Q: The target is the bleomycin resistance protein from Pseudomonadota: MEWAALVPELICSDLAESVCFYRDVLGFRIRFERPEDGFAYLEIGRAQLMLEQYSRDAWLIGLLERPFGRGINLQIEVDSLDPILDRIRNAGVALFVEPRTSWYRQDDIEHGQIEMLVQDPDGYLLRLVEILPERPVSG

The starting binder is this nanobody: QLQLVESGGGLVQAGGSMRLSCAASGSIIGYSMGWHRQAPGKQRELVAAIMNRNTNYDDSVKGRFTISRDNTKNTVYLQMNSLKVEDTAVYYCARTRIPGGIVESYWGQGTQVTVSS

Predicted complex (target, then binder):
């Protein structure tokens, strides 16, 4: 099982709430956790991230104010957006950006993806992406 | 270095069938896999592509060709039925990603398919 070379760690106001969101709404799985340290390591597909319960001893370079993660969005590739979108809507969570498709032309071929943006319980912005198979330009 | 090795090409009569295979030396999970072909004197064209559960086909092959993948074997297939003389070409396998909107592709060396009337 591969470890990613870059793994974001998100400080959470309520770790249990965040773990439930990532696992039950977005479909992450817990690779491992250390509840005594307020820590969980999550993955979906090949994407990996860490969640850590806020504490005064956290590595913070300034005051942490909501929404957390200002100025960053995390692009996360998933196999399919449809089941995630269904769970987001069933959970009553608003999307930051509704699903949209983008195509990038290269010669007579287009390469595409669908993306949608959602915030986690602390406001961290997630850009969920489903990669599409390439298609002929007139397709 | 990733390698893609196509096989299964050869000579077939019009109306016949043929199955191409593309074996990758590394994982194909998370990549779009495609079959392209180049006939003599023509530009290379996309024939079929597969990413997860989604597929696309060129209009000239819809209903006749089927792309599939086996992630555990890192292999992609092209089943070609009802072959026509105009399907004669070198068929190339490609593995593709679009990081940040930039297309990155790796190509196999190709396998010749010749359809005789």
């Amino acid at each position: 099982m591969e470890w990613a070379a870059l793994v974001p760690e998100l400080i959470c106001s309520d770790l249990a709430e965040s773990v439930c969101f990532y696992r039950d709404v977005l479909g992450f799985r817990i690779r491992f956790e250390r509840p005594e340290d307020g820590f969980a390591y999550l993955e979906i597909g090949r994407a990996q991230l860490m969640l850590e319960q806020y504490s005064r001893d956290a590595w913070l370079i300034g005051l942490l104010e909501r929404p957390f993660g200002r100025g960053i969005n995390l692009q996360i590739e998933v196999d399919s957006l449809d089941p995630i979108l269904d769970r987001i809507r069933n959970a009553g969570v608003a999307l930051f950006v509704e699903p949209r498709t983008s195509w990038y032309r290269q010669d007579d071929i287009e390469h595409g993806q669908i993306e949608m943006l959602v915030q986690d319980p602390d406001g961290y912005l997630l850009r969920l992406v489903e990669i599409l198979p390439e298609r002929p330009v007139s397709g | 270095q990733l390698q893609l090795v196509e096989s299964g090409g050869g000579l077939v009569q019009a109306g016949g069938s043929m199955r191409l295979s593309c074996a990758a030396s590394g994982s194909i999970i998370g990549y779009s896999m495609g079959w392209h072909r180049q006939a003599p004197g023509k530009q290379r064209e996309l024939v079929a592509a597969i990413m997860n559960r989604n597929t696309n086909y060129d209009d000239s092959v819809k209903g006749r060709f089927t792309i599939s993948r086996d992630n555990t074997k890192n292999t992609v297939y092209l089943q070609m039925n009802s072959l026509k003389v105009e399907d004669t070409a070198v068929y190339y396998c490609a593995r593709t990603r679009i990081p940040g909107g930039i297309v990155e592709s790796y190509w196999g060396q190709g396998t010749q398919v010749t359809v005789s009337s």

How does it sit?

A: Every structure and binding outcome here is computed, and none is measured. Numbering runs sequentially along each chain, not by an antibody scheme.

The binder's CDR2 lies along target residues 130–135, and its S32 hydrogen-bonds to target E134. Framework L46 rests against the same stretch. In CDR3, R97 pairs with target E77, while I98 and V103 cover a patch around target H111. This design is the first reference, the best so far, on which each candidate is built and judged.

Q: What do N54→F and R97→H together do to affinity?

A: They sharply reduce predicted affinity. N54 hydrogen-bonds to target E130 and R97 forms a salt bridge with target E77, but the candidate cannot be placed reliably. Losing polar partners for two acids may be the cause, though neither substitution is isolated.

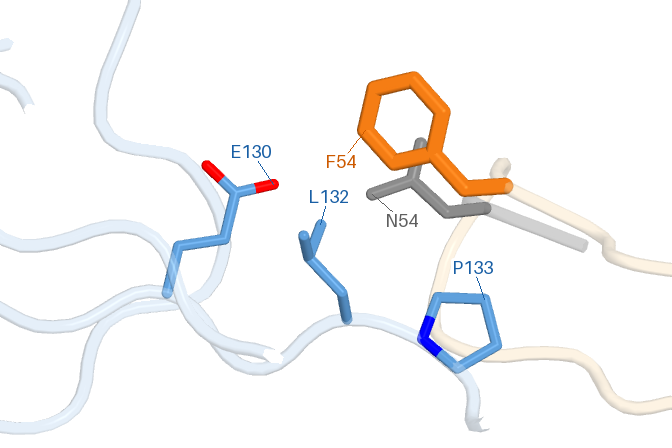
N54→F is shown with the old side chain gray, the new one orange, and target E130, L132 and P133 blue. Throughout, dashed lines are the polar contacts of just the one model drawn; a bond that most other predictions lack is treated as absent in the text.

Q: Does V103→L damage the interface?

A: Yes, predicted binding suffers. Valine sits against target Q106 and H111. The longer leucine may fit poorly, but there is no dependable model of its contacts.

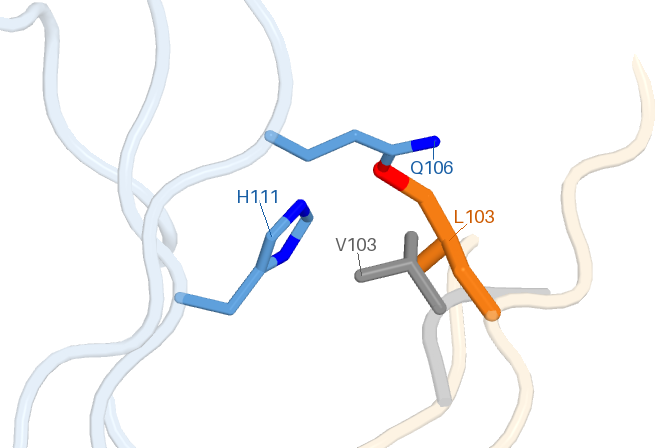
V103→L is shown beside target Q106 and H111.

Q: Does the candidate with M51→K and N54→R lose affinity?

A: Yes, modelled affinity falls, and its placement is uncertain. M51 lies on target I131, L132 and P133, a nonpolar surface that probably disfavors a charge. Replacing N54, the partner of target E130, could also contribute.

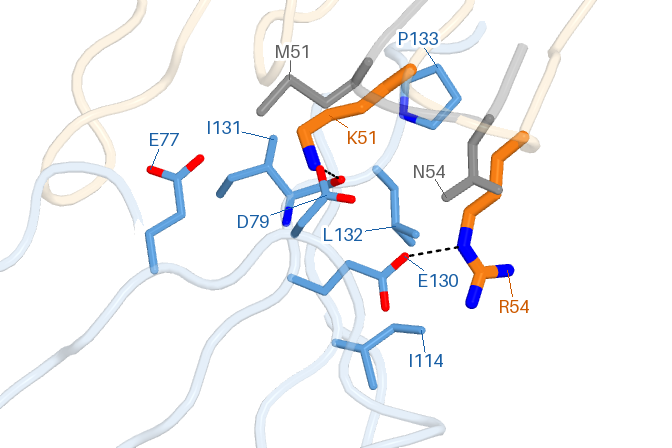
M51→K and N54→R are shown with target E130, I131, L132 and P133.

Q: What would you expect from N54→K alone?

A: Expect stronger binding, probably. The hydrogen bond to target E130 becomes a salt bridge, and contact with target P133 remains. The charge pairing seems to outweigh binder I98 losing touch with target Q113. This candidate becomes the reference.

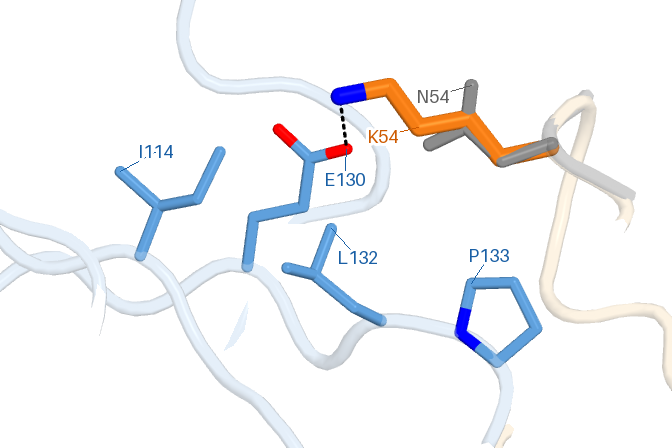
N54→K is shown near target E130 and P133.

Q: Do K54→R and T96→R leave binding unchanged?

A: No, predicted binding goes down. R54 keeps the bridge to target E130 and adds contact with L132. R96 bridges to target E134, which threonine only grazes, and binder R53 gains bonds to target S80 and D82. These added contacts do not explain the decline.

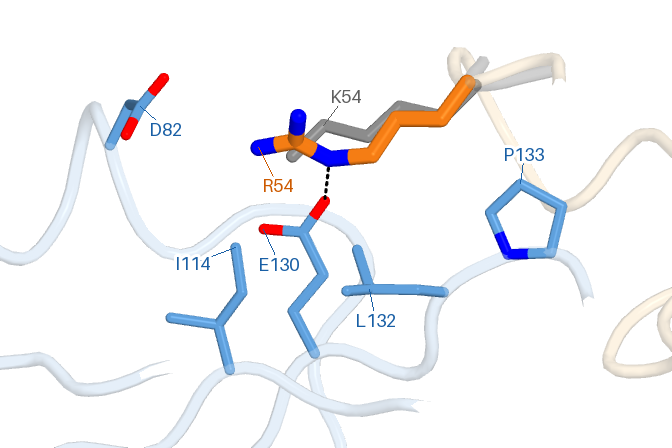
K54→R is shown with target D82, E130, L132 and P133.

Q: What does K54→F do to affinity?

A: It greatly reduces computed affinity, leaving no trustworthy bound arrangement. A phenyl ring cannot replace lysine's salt bridge to target E130, which suggests that this acid needs a polar partner.

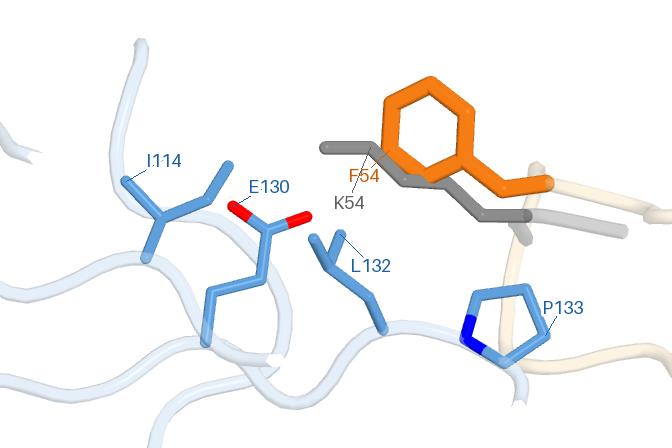
K54→F is shown beside target E130 and P133.

Q: Do N52→R and N56→D harm the interface?

A: Yes, modelled binding suffers badly, and the new contacts are unknown. N52 hydrogen-bonds to the target backbone at D79. N56 does so at P133 and E134, while touching target R135. Arginine may be too bulky, and aspartate lacks asparagine's hydrogen-bond donor, so either could be responsible.

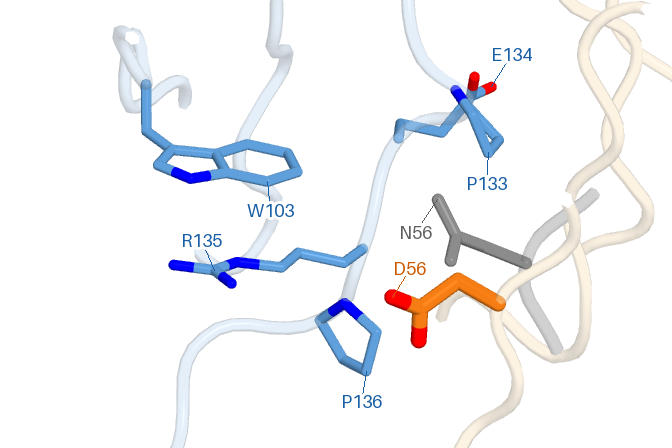
N56→D is shown with target P133, E134 and R135.

Q: Does the candidate with M51→G and T96→R lose affinity?

A: Yes, predicted affinity drops. Glycine gives up nearly all of methionine's packing on target I131, L132 and P133. R96 reaches target H111 and E134, and binder I29 and H36 gain contacts, but binder S32, N52 and N56 each lose a hydrogen bond. The losses plausibly outweigh the gains.

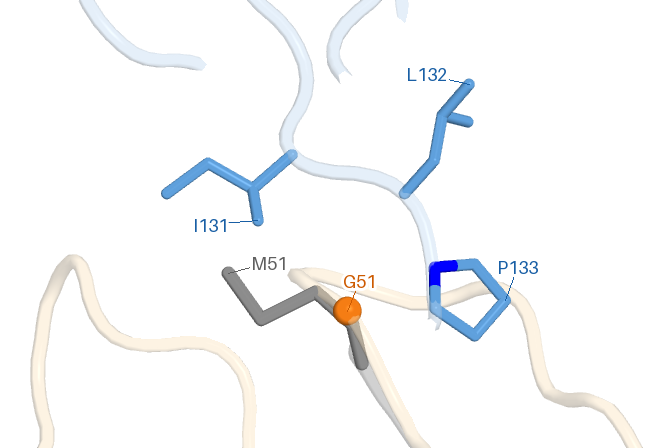
M51→G is shown against target I131, L132 and P133.

Q: What would you expect from S32→G?

A: Expect much weaker binding, with no reliable placement. Glycine removes the hydroxyl that bonds to target E134 and may also loosen CDR1. This small side chain appears to matter a great deal.

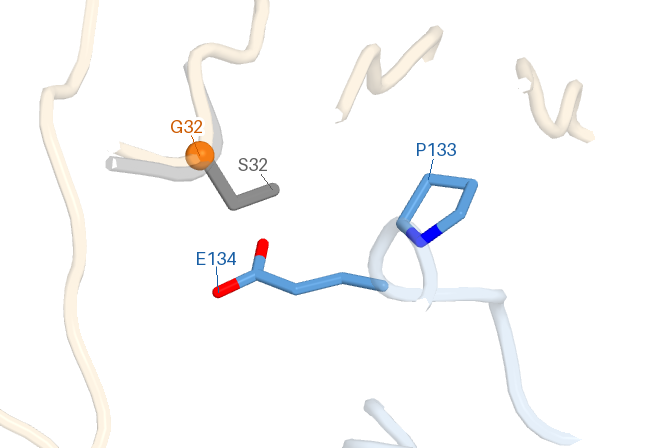
S32→G is shown near target P133 and E134.

Q: Do K54→Q and R97→K leave binding unchanged?

A: No, computed binding goes down. Glutamine trades the salt bridge with target E130 for a hydrogen bond. K97, like arginine, pairs with target E77 near the positive target R46, and binder I98 regains target Q113. The lost charge at 54 is a plausible cause, though it is not isolated here.

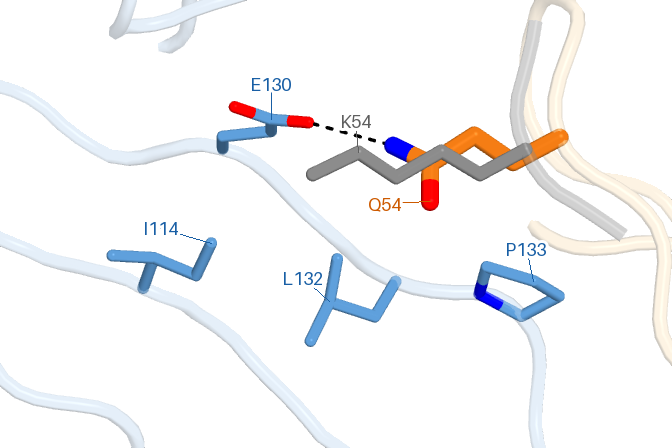
K54→Q is shown beside target E130 and P133.

Q: What does T55→N do to affinity?

A: It leaves predicted affinity about the same. Both side chains only brush target P133, so the position seems to contribute little. The reference keeps T55.

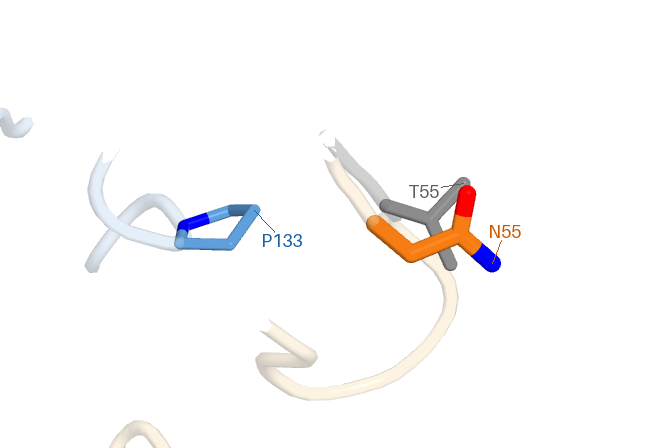
T55→N is shown with target P133.

Q: Does T96→R by itself damage the interface?

A: Yes, predicted binding suffers. Threonine's faint contact with target H111 and E134 gives way to a salt bridge with E134, which does not explain a loss. Perhaps arginine crowds an acid already engaged by binder S32. This substitution could also account for part of the decline in both earlier pairs containing it.

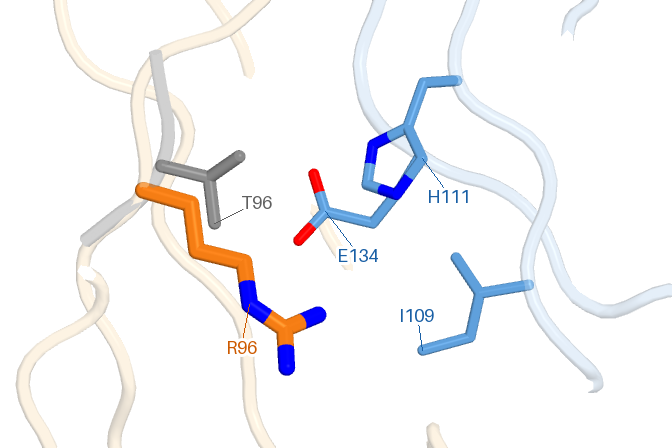
T96→R is shown near target I109, H111 and E134.

Q: Does the I98→F candidate lose affinity?

A: No, it gains modelled affinity. In the reference, isoleucine packs only against target H111, whereas phenylalanine spans target Y104, H111 and G112. A broad, flat ring probably suits this aromatic patch. F98 joins K54 in the new reference.

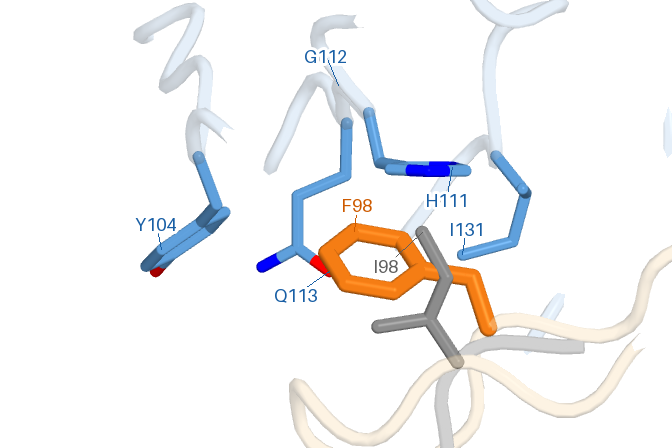
I98→F is shown with target Y104, H111 and G112.

Q: What would you expect from I50→A with P99→H?

A: Expect stronger binding, probably. Binder position 50 only skims target P133 before and after. Histidine lightly touches target Q75 and E77, where proline makes no consistent contact. Such slight contacts do not explain the gain, and neither substitution can take sole credit. Both enter the reference.

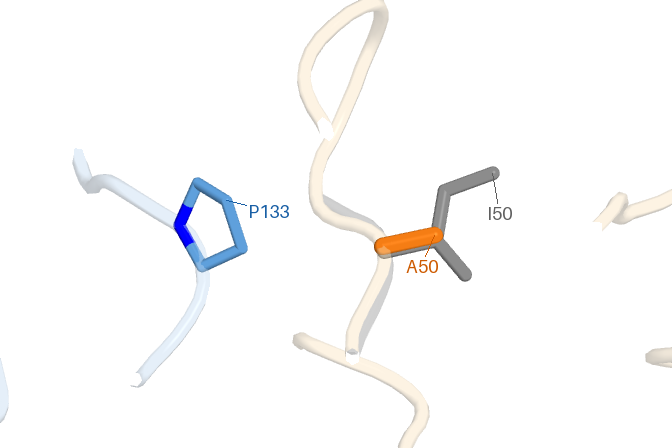
I50→A is shown beside target P133.

Q: On this reference, does T96→R leave binding unchanged?

A: No, predicted binding goes down. Arginine again replaces a marginal contact with a salt bridge to target E134. The penalty holds in both backgrounds, so an extra charge pair is no guarantee of a better design.

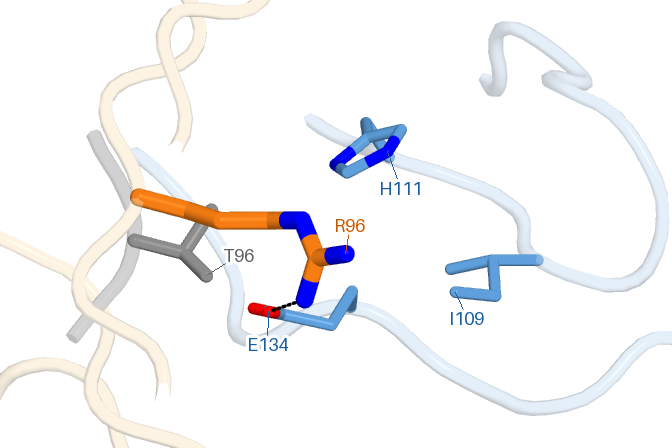
T96→R is shown with target I109, H111 and E134.

Q: What does F98→L do to affinity?

A: It reduces computed affinity. In this reference, F98 also reaches target I131. Leucine keeps target Y104, H111 and G112 but loses I131, although binder A49 gains contact with target P133. Both leucine and isoleucine trail phenylalanine, suggesting that the ring's size or shape matters beyond hydrophobicity.

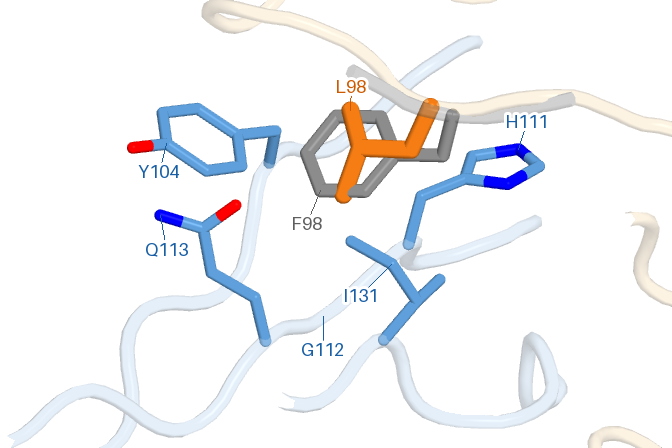
F98→L is shown near target Y104, H111, G112 and I131.

Q: Which design is best overall?

A: The one carrying I50→A, N54→K, I98→F and P99→H. It is predicted to bind far better than the start, with a confidently modelled interface.

Its sequence is: QLQLVESGGGLVQAGGSMRLSCAASGSIIGYSMGWHRQAPGKQRELVAAAMNRKTNYDDSVKGRFTISRDNTKNTVYLQMNSLKVEDTAVYYCARTRFHGGIVESYWGQGTQVTVSS

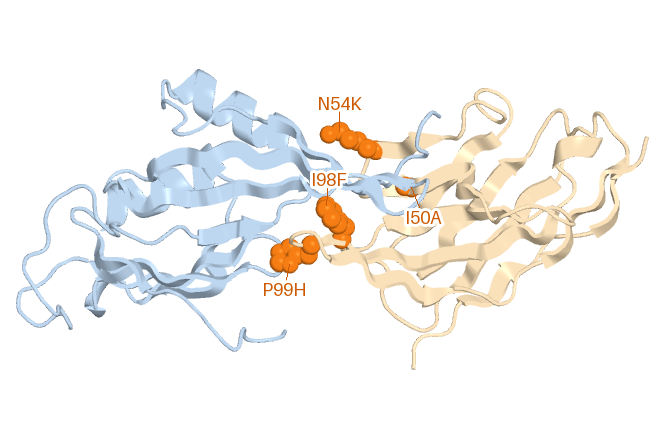
The final complex shows the target in pale blue and the binder in pale orange, with side chains that differ from the start as orange spheres.

Q: What does this target want from a binder?

A: The predictions favor polar partners for the target's acids: binder K54 for E130, S32 for E134 and, less directly supported, R97 for E77. They favor phenylalanine at binder position 98 against target Y104 and H111, with a compact valine at 103.

The best design also keeps M51 on the target's nonpolar 131–133 stretch, and N52 and N56 bonded to its backbone, though these three vary only in paired substitutions. Binder A50 and H99 are favored together, for unclear reasons.

On the binder, the predictions argue against phenylalanine at 54, glycine at 32, leucine at 98 or 103, and arginine at 96, despite its salt bridge.